An arginine near the C-terminus is the most distinctive residue of the site studied here, on an HTH iclR-type domain-containing protein from Myxococcota. The binder is an antibody Fv. All structures and effects described are expectations from a model, not measurements, and real binding may differ.

Target: MTTHKRTTSEEAIALLGSVHELSRANLPIDLGVLAGRLGWGVGRVIRVLSHLEKKGLADRGRCRLSLAGLAVATMLEASRATAAA

Starting Fv: VH: DVQLQESGPSLVKPSQTLSLTCSVTGDSISNQLWSWIRKFPGNRLEYMGYVILEILSGYNPSLKSRISITRDTSKNQYYLDLNSVTTEDTATYYCANLANGYWGQGTLVTVSA VL: DIVLTQSPATLSVTPGNSVSLSCRASQSVKGYLHWYQQKSHESPRLLIKAASTRVSGIPSRFSGSGSGTDFTLSINSVETEDFGMYFCQQRDDYLGTFGGGTKLEIK

Predicted complex (target, then binder):
Amino acid sequence: MTTHKRTTSEEAIALLGSVHELSRANLPIDLGVLAGRLGWGVGRVIRVLSHLEKKGLADRGRCRLSLAGLAVATMLEASRATAAA
Amino acid sequence: DVQLQESGPSLVKPSQTLSLTCSVTGDSISNQLWSWIRKFPGNRLEYMGYVILEILSGYNPSLKSRISITRDTSKNQYYLDLNSVTTEDTATYYCANLANGYWGQGTLVTVSA
Amino acid sequence: DIVLTQSPATLSVTPGNSVSLSCRASQSVKGYLHWYQQKSHESPRLLIKAASTRVSGIPSRFSGSGSGTDFTLSINSVETEDFGMYFCQQRDDYLGTFGGGTKLEIK
Repeated sequence: MTTHKRTTSEEAIALLGSVHELSRANLPIDLGVLAGRLGWGVGRVIRVLSHLEKKGLADRGRCRLSLAGLAVATMLEASRATAAA
Repeated sequence: DVQLQESGPSLVKPSQTLSLTCSVTGDSISNQLWSWIRKFPGNRLEYMGYVILEILSGYNPSLKSRISITRDTSKNQYYLDLNSVTTEDTATYYCANLANGYWGQGTLVTVSA
Repeated sequence: DIVLTQSPATLSVTPGNSVSLSCRASQSVKGYLHWYQQKSHESPRLLIKAASTRVSGIPSRFSGSGSGTDFTLSINSVETEDFGMYFCQQRDDYLGTFGGGTKLEIK
């Protein structure tokens, strides 16, 4: 029997960052767009988005980050760009 | 001023878990992303991973099955656990906040029978 | 996974001459590419952030260029304190992958 992990932290971070990037750019955010940007099937996007929602970081129905999700995404971007404080 | 200080054992036996602590002073860890990096005896740097919040971490795929990075906001500390070490894990380990350019001084961990 | 390939592995130079160090990514990292210097027994020192922005306090002889997959660190008129290891790091996927490094040594 093969046991498969459902959602990794790496997947959660990637999706959270992708939603944030699109939101900041005022670009459309939907399952198909996210799937295209991440190189995932739509089912994988749904699974990971549901995982984020369970952790309080996203609103699955609206394809949006929660307030907490936005705070996390902001911290990720600060680290990504090596922004001065 | 913000300071990062690594602490933990300098010698670990093969197959054991390497556990390190980074103590942060001068800033709270709760609003930032915190990383572990290591330098091998050949001057090669390896990004090991990060933690953000209590439950979100990102790990180098080469370490994914063996690594855990966690934090304790009440102690203003974050931690590295690396399971099933071998002599290949001998390295100088750094804690870092890359967004702000903060690094610890590094701690040499030797894995030897 | 994003792989960064630095070349050359070792670069020998006479002080006063200029050099260029290459970093190539296996896929676009946009502008999220950073350059570090590491001297013996020291922690890495950030030189250039976001491909081309020199960090405050870094001498103007250091400059960075490039975007996407191909990046260059240039050092004009190398000084004796510049010898050591140089690493590129990408942050596009929120991991901090490092290249293998270039050793800059005296010719």

Numbering is sequential along each chain. H: and L: mark the heavy and light chains, and unprefixed residues belong to the target. Initially, the light chain surrounds the arginine, R80, while CDR-H2 covers nonpolar I13, L57, V72, M75 and L76. Each mutant is compared with the parent sequence, the best design up to that point.

## Mutant 1

The mutations are H:S57→T, H:A99→I and L:D92→Y. The serine grazes S9, the alanine packs against A78 and S79, and the aspartate binds R80 by a salt bridge and a backbone hydrogen bond. The prediction is a loss of affinity. H:T57 gains a backbone hydrogen bond to S9 and H:I99 finds no new partners, while L:Y92 trades the salt bridge for packing, possibly at a cost.

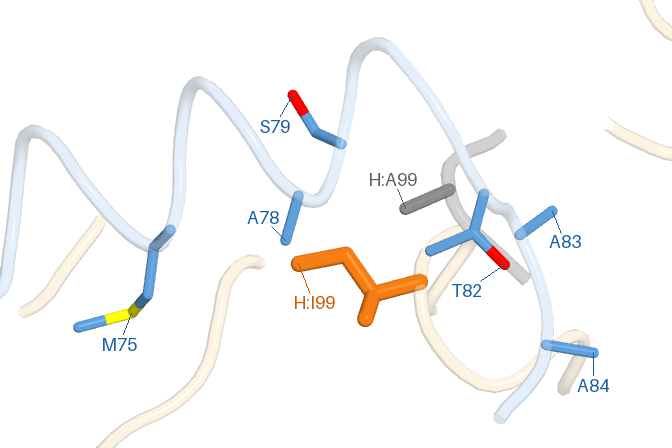
H:A99→I near A78 and S79, with the old side chain gray, the new orange and the target blue. Dashes in these pictures mark polar contacts in a single prediction; the description keeps to bonds found in a majority of the models.

## Mutant 2

H:L56→Y replaces a leucine lying against I13 and L57, L:D92→L removes the charge facing R80, and L:Y94→W enlarges a ring touching I13, L76 and R80. This mutant should bind far less tightly than the parent sequence. No reliable pose emerges, so crowding by the larger rings is only a guess.

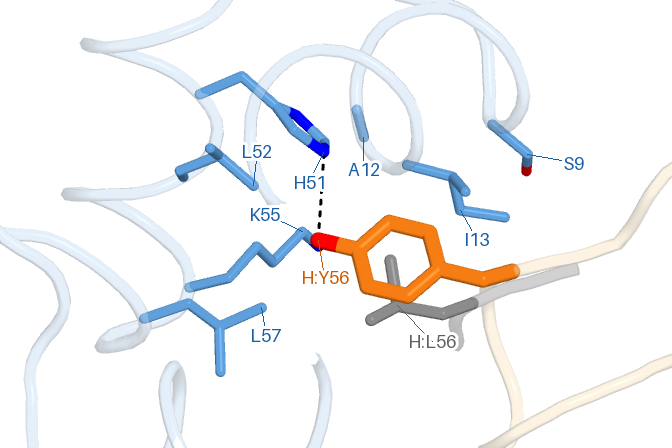
H:L56→Y beside I13 and L57.

## Mutant 3

L:K30→H, L:D92→Q and L:Y94→L alter three neighbours of R80: a like charge, its salt-bridge partner and the ring packed against it. Against the parent sequence, the mutant likely loses heavily on binding and cannot be placed confidently. Relieving repulsion may not compensate for removing both acid and ring.

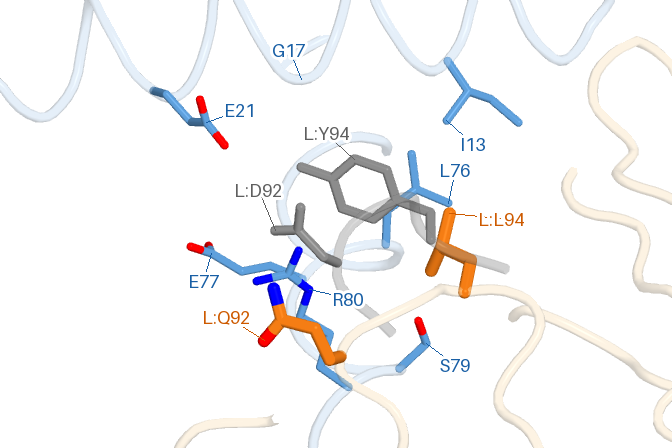
L:Y94→L and L:D92→Q near I13, L76 and R80.

## Mutant 4

H:I55→D changes a residue that just brushes K55, and H:S57→T and L:D92→Y return, facing S9 and R80. Predicted affinity rises, and this becomes the parent sequence. H:D55 forms a salt bridge with K55, the backbones of H:D55 and H:T57 hydrogen-bond to S9, and CDR-H3 gains backbone bonds to T82 and A83. Since mutant 1 shares two mutations, the difference lies in adding H:D55, retaining H:A99, or both.

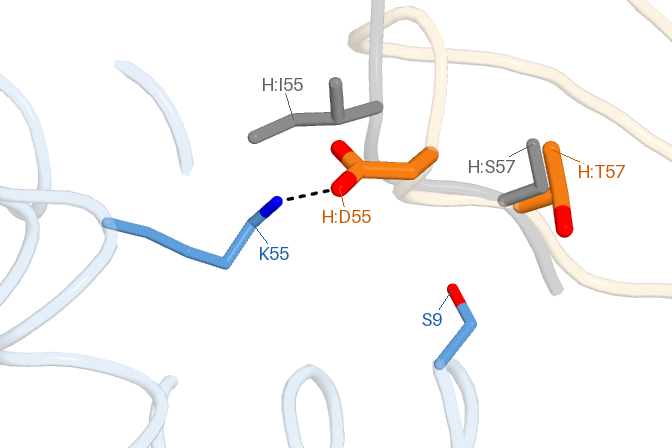
H:I55→D and H:S57→T with S9 and K55.

## Mutant 5

H:Y50→F removes a hydroxyl over I13 and L76, H:Y59→H alters a marginal contact with E10, and L:H34→W replaces a histidine that touches A81 and hydrogen-bonds to the R80 backbone. Binding should be much weaker, and the pose is uncertain. Tryptophan may be too large for the histidine's place.

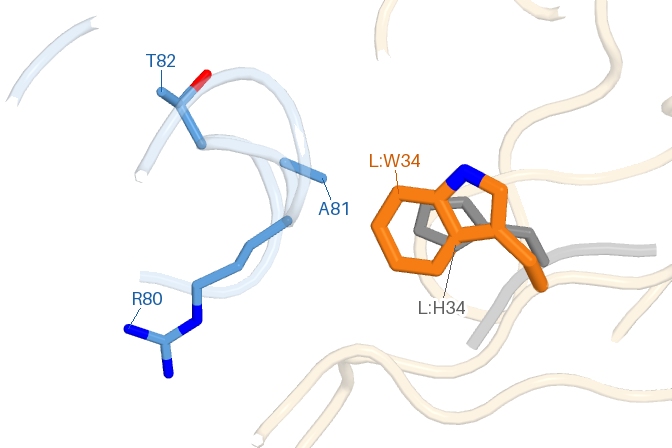
L:H34→W beside R80, A81 and T82.

## Mutant 6

H:I52→V shortens a side chain on V72 and L76, H:D55→K reverses the charge facing K55, and H:T57→S reverts a residue bonded to S9. The mutant likely trails the parent sequence by far, with no dependable pose. Lysine facing lysine is a plausible cause, as is reduced packing.

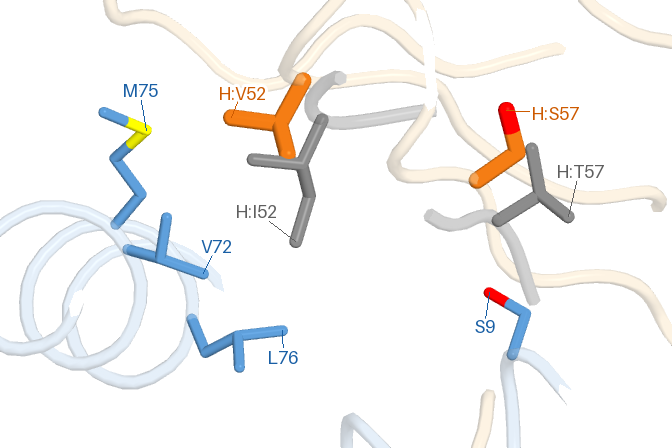
H:I52→V and H:T57→S, overlaid on the parent pose, with S9, V72 and L76.

## Mutant 7

H:L33→M replaces a leucine on L76 and S79, H:L53→P one skimming L57 and V72, and L:S52→T a serine without steady contact. The prediction is an affinity gain, and all three are carried forward. H:P53 packs against V72 and M75, H:I52 shifts toward I13 and M75, and the H:E54 backbone bonds to K55. H:M33 touches only lightly, and the H:D55 salt bridge disappears. Proline may hold CDR-H2 in a better-fitting shape, though its effect is not isolated.

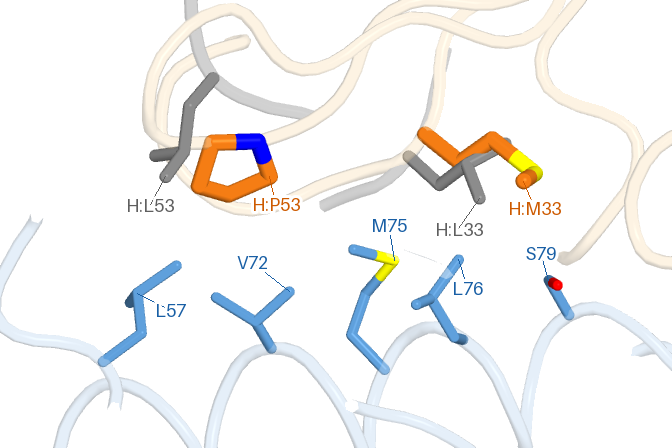
H:L33→M and H:L53→P near V72, M75, L76 and S79.

## Mutant 8

H:Y59→W enlarges a residue with no steady contact, while L:Y32→S removes a ring that hydrogen-bonds to E77 and covers R80 and A81. This mutant should bind far more weakly. The tryptophan hardly reaches E10. The serine bonds to the R80 backbone, but L:H34 loses its own bond there, suggesting that the ring supports neighbouring contacts.

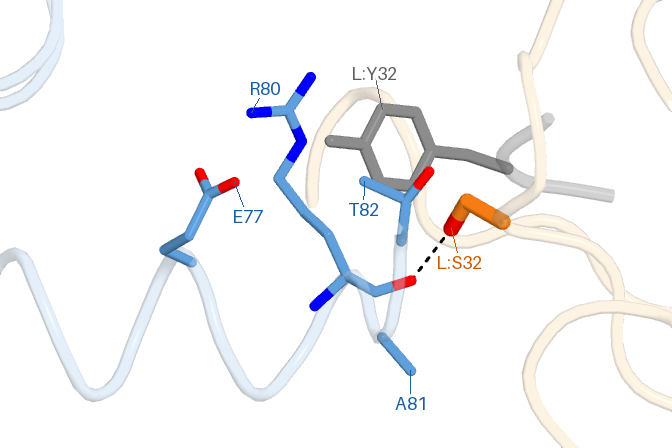
L:Y32→S with E77, R80 and A81.

## Mutant 9

H:L56→I reshapes a side chain nestled among S9, I13 and K55. H:Y59→P lies off the interface, and L:Y92→P affects a backbone bond to R80. The mutant likely loses badly to the parent sequence, and its placement is unresolved. Proline lacks an amide hydrogen and restricts the backbone, so either loop could be disturbed.

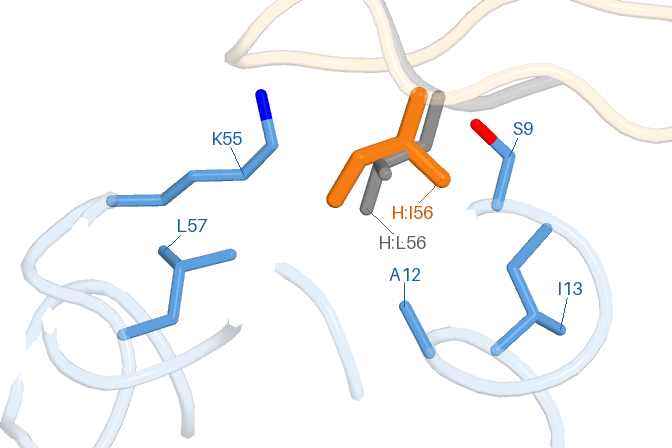
H:L56→I among S9, I13 and K55.

## Mutant 10

H:Y50→M replaces the ring on I13, L:K49→Y a framework lysine contacting T82 and A83, and L:R91→E an arginine that packs on R80 and hydrogen-bonds to T82 and the S79 backbone. Predicted affinity falls sharply, without a credible pose. Although glutamate might seem suited to R80, it cannot donate hydrogen bonds as arginine does.

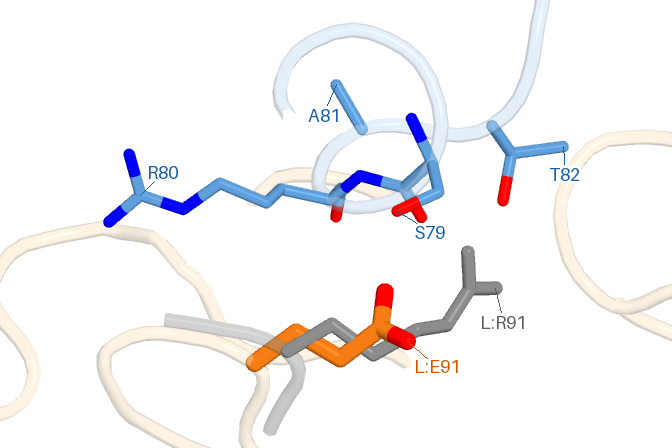
L:R91→E, overlaid on the parent pose, with S79, R80 and T82.

## Mutant 11

H:Y50→G strips the side chain from I13, H:L98→Q alters a faint contact with T82, and L:Y92→V changes a residue backbone-bonded to R80. The mutant should bind much less tightly. Valine preserves that bond, but neither new heavy-chain residue holds a steady contact. Uncovering I13 may contribute.

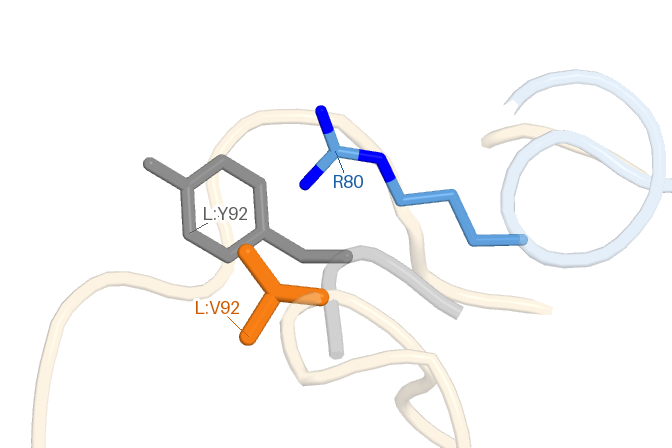
L:Y92→V beside R80.

## Mutant 12

H:L98→T and H:A99→H change residues grazing T82 and packing on S79, and L:R91→S shortens the arginine bonded to S79 and T82. The parent sequence likely wins on binding. H:T98 stays marginal, H:H99 adds bonds to the A78, A81 and A83 backbone, and L:S91 bonds to that of R80. These gains perhaps fail to offset the arginine's lost bonds.

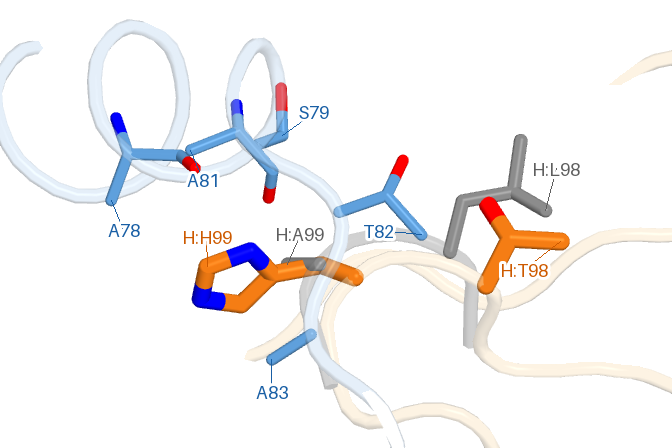
H:A99→H and H:L98→T near A78, S79, A81 and T82.

## Mutant 13

H:L56→G removes the side chain among S9, I13 and K55, and L:K49→L replaces the lysine contacting T82 and A83. A large affinity loss is predicted, and no pose is trustworthy. Both lost nonpolar packing and the missing amine could matter.

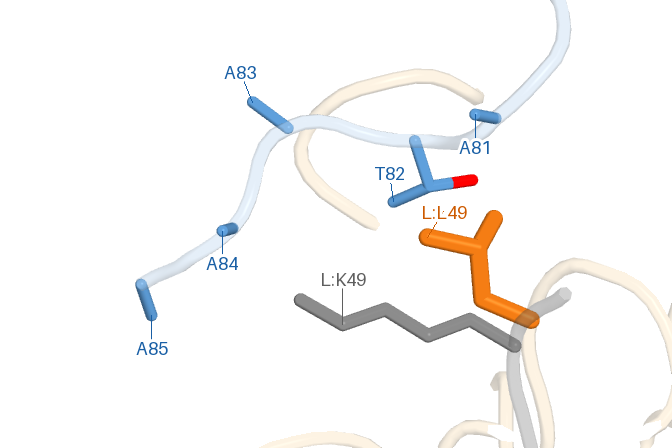
L:K49→L, overlaid on the parent pose, with T82 and A83.

## Mutant 14

H:M33→T alters light contacts with M75, L76 and S79, H:T57→S a residue bonded to S9, and H:G58→L a glycine without steady contact. Binding should weaken greatly, and the complex is poorly defined. The former contacts explain little, though the loop may need glycine's flexibility.

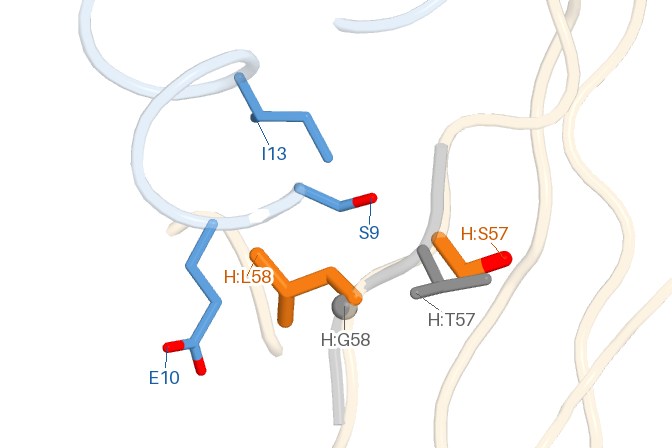
H:T57→S and H:G58→L near S9, E10 and I13.

## Mutant 15

H:N31→D sits at the edge of M75, H:Y50→L replaces the ring on I13, and H:G101→D adds a side chain where there is no steady contact. The mutant likely ties with the parent sequence, which is retained. Leucine still brushes I13, and the aspartates only graze M75, T82 and A84. In this combination, the ring appears dispensable.

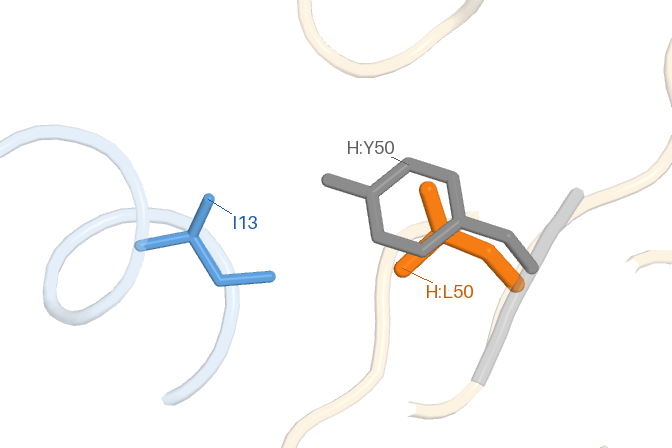
H:Y50→L beside I13.

## Mutant 16

The mutations are H:Q32→D, H:G58→N and H:N100→S, of which only the first position touches the target, faintly, at M75. Predicted affinity drops steeply. The Fv docks differently, with H:D32 bonded to the V42 backbone and H:N58 near D30 and V33. Replacing the glycine may again disturb CDR-H2.

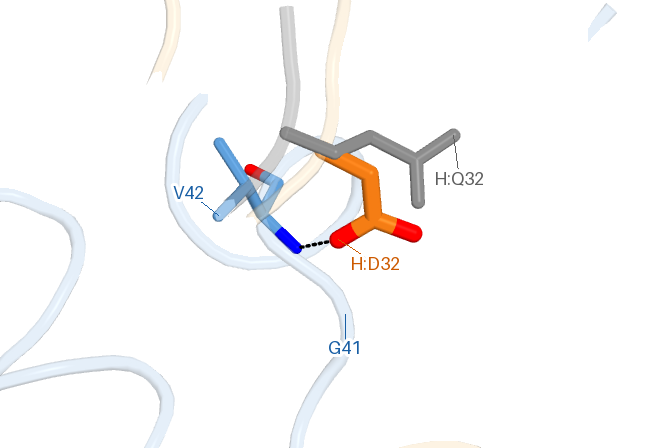
H:Q32→D with G41 and V42, the parent overlaid on the mutant's pose.

## Mutant 17

H:E54→A trims a glutamate that packs on L57 and bonds through its backbone to K55, and H:A99→I enlarges the residue on S79. This mutant should bind more tightly, and both mutations are kept. H:A54 retains its contacts and also packs on K55, while H:I99 stays on S79. H:M33 settles onto M75 and H:T57 adds a bond to S9, although L:Y32 releases E77. The smaller alanine may let CDR-H2 sit closer. Isoleucine, also present in mutant 1, is evidently tolerated here, but neither mutation can be credited alone.

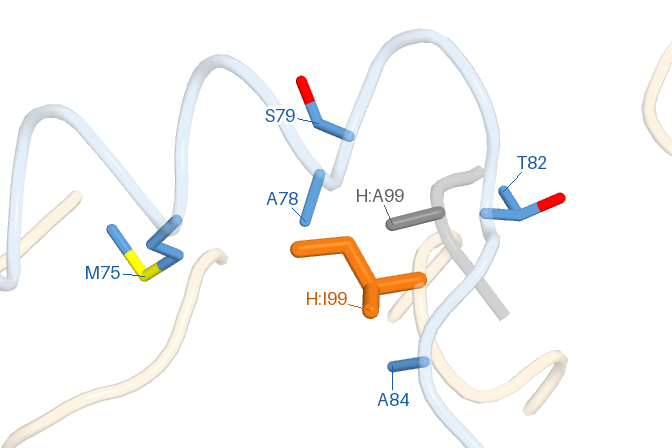
H:A99→I near M75, A78 and S79.

## What the predictions favor

Mutant 17, which incorporates mutants 4 and 7, is the best design overall and is predicted to bind far better than the starting Fv, with a confidently modelled interface.

Final Fv: VH: DVQLQESGPSLVKPSQTLSLTCSVTGDSISNQMWSWIRKFPGNRLEYMGYVIPADLTGYNPSLKSRISITRDTSKNQYYLDLNSVTTEDTATYYCANLINGYWGQGTLVTVSA VL: DIVLTQSPATLSVTPGNSVSLSCRASQSVKGYLHWYQQKSHESPRLLIKAATTRVSGIPSRFSGSGSGTDFTLSINSVETEDFGMYFCQQRYDYLGTFGGGTKLEIK

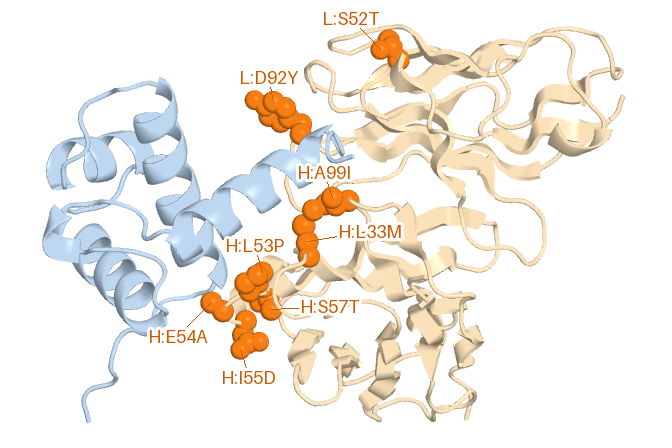
The final complex, with the target pale blue, the Fv pale orange and altered side chains as orange spheres.

The predictions favor enclosing R80 with the tyrosines L:Y32, L:Y92 and L:Y94 and the long side chain of L:R91; a salt bridge there is not required. The nearby target backbone suits hydrogen-bond donors such as L:H34 and L:K49. The nonpolar patch suits H:M33, H:I52, H:P53 and H:L56, with a hydrophobic residue at H:50 and H:I99 against S79. At the rim, H:A54 and H:T57 supply hydrogen bonds to K55 and S9, and H:D55 is retained although its salt bridge does not persist.

The changes to avoid are a positive charge facing K55, loss of the L:Y32 or L:Y94 tyrosine, and replacement of H:L56, H:G58, L:H34, L:K49 or L:R91. Because every mutant combines mutations, these cautions remain inferences.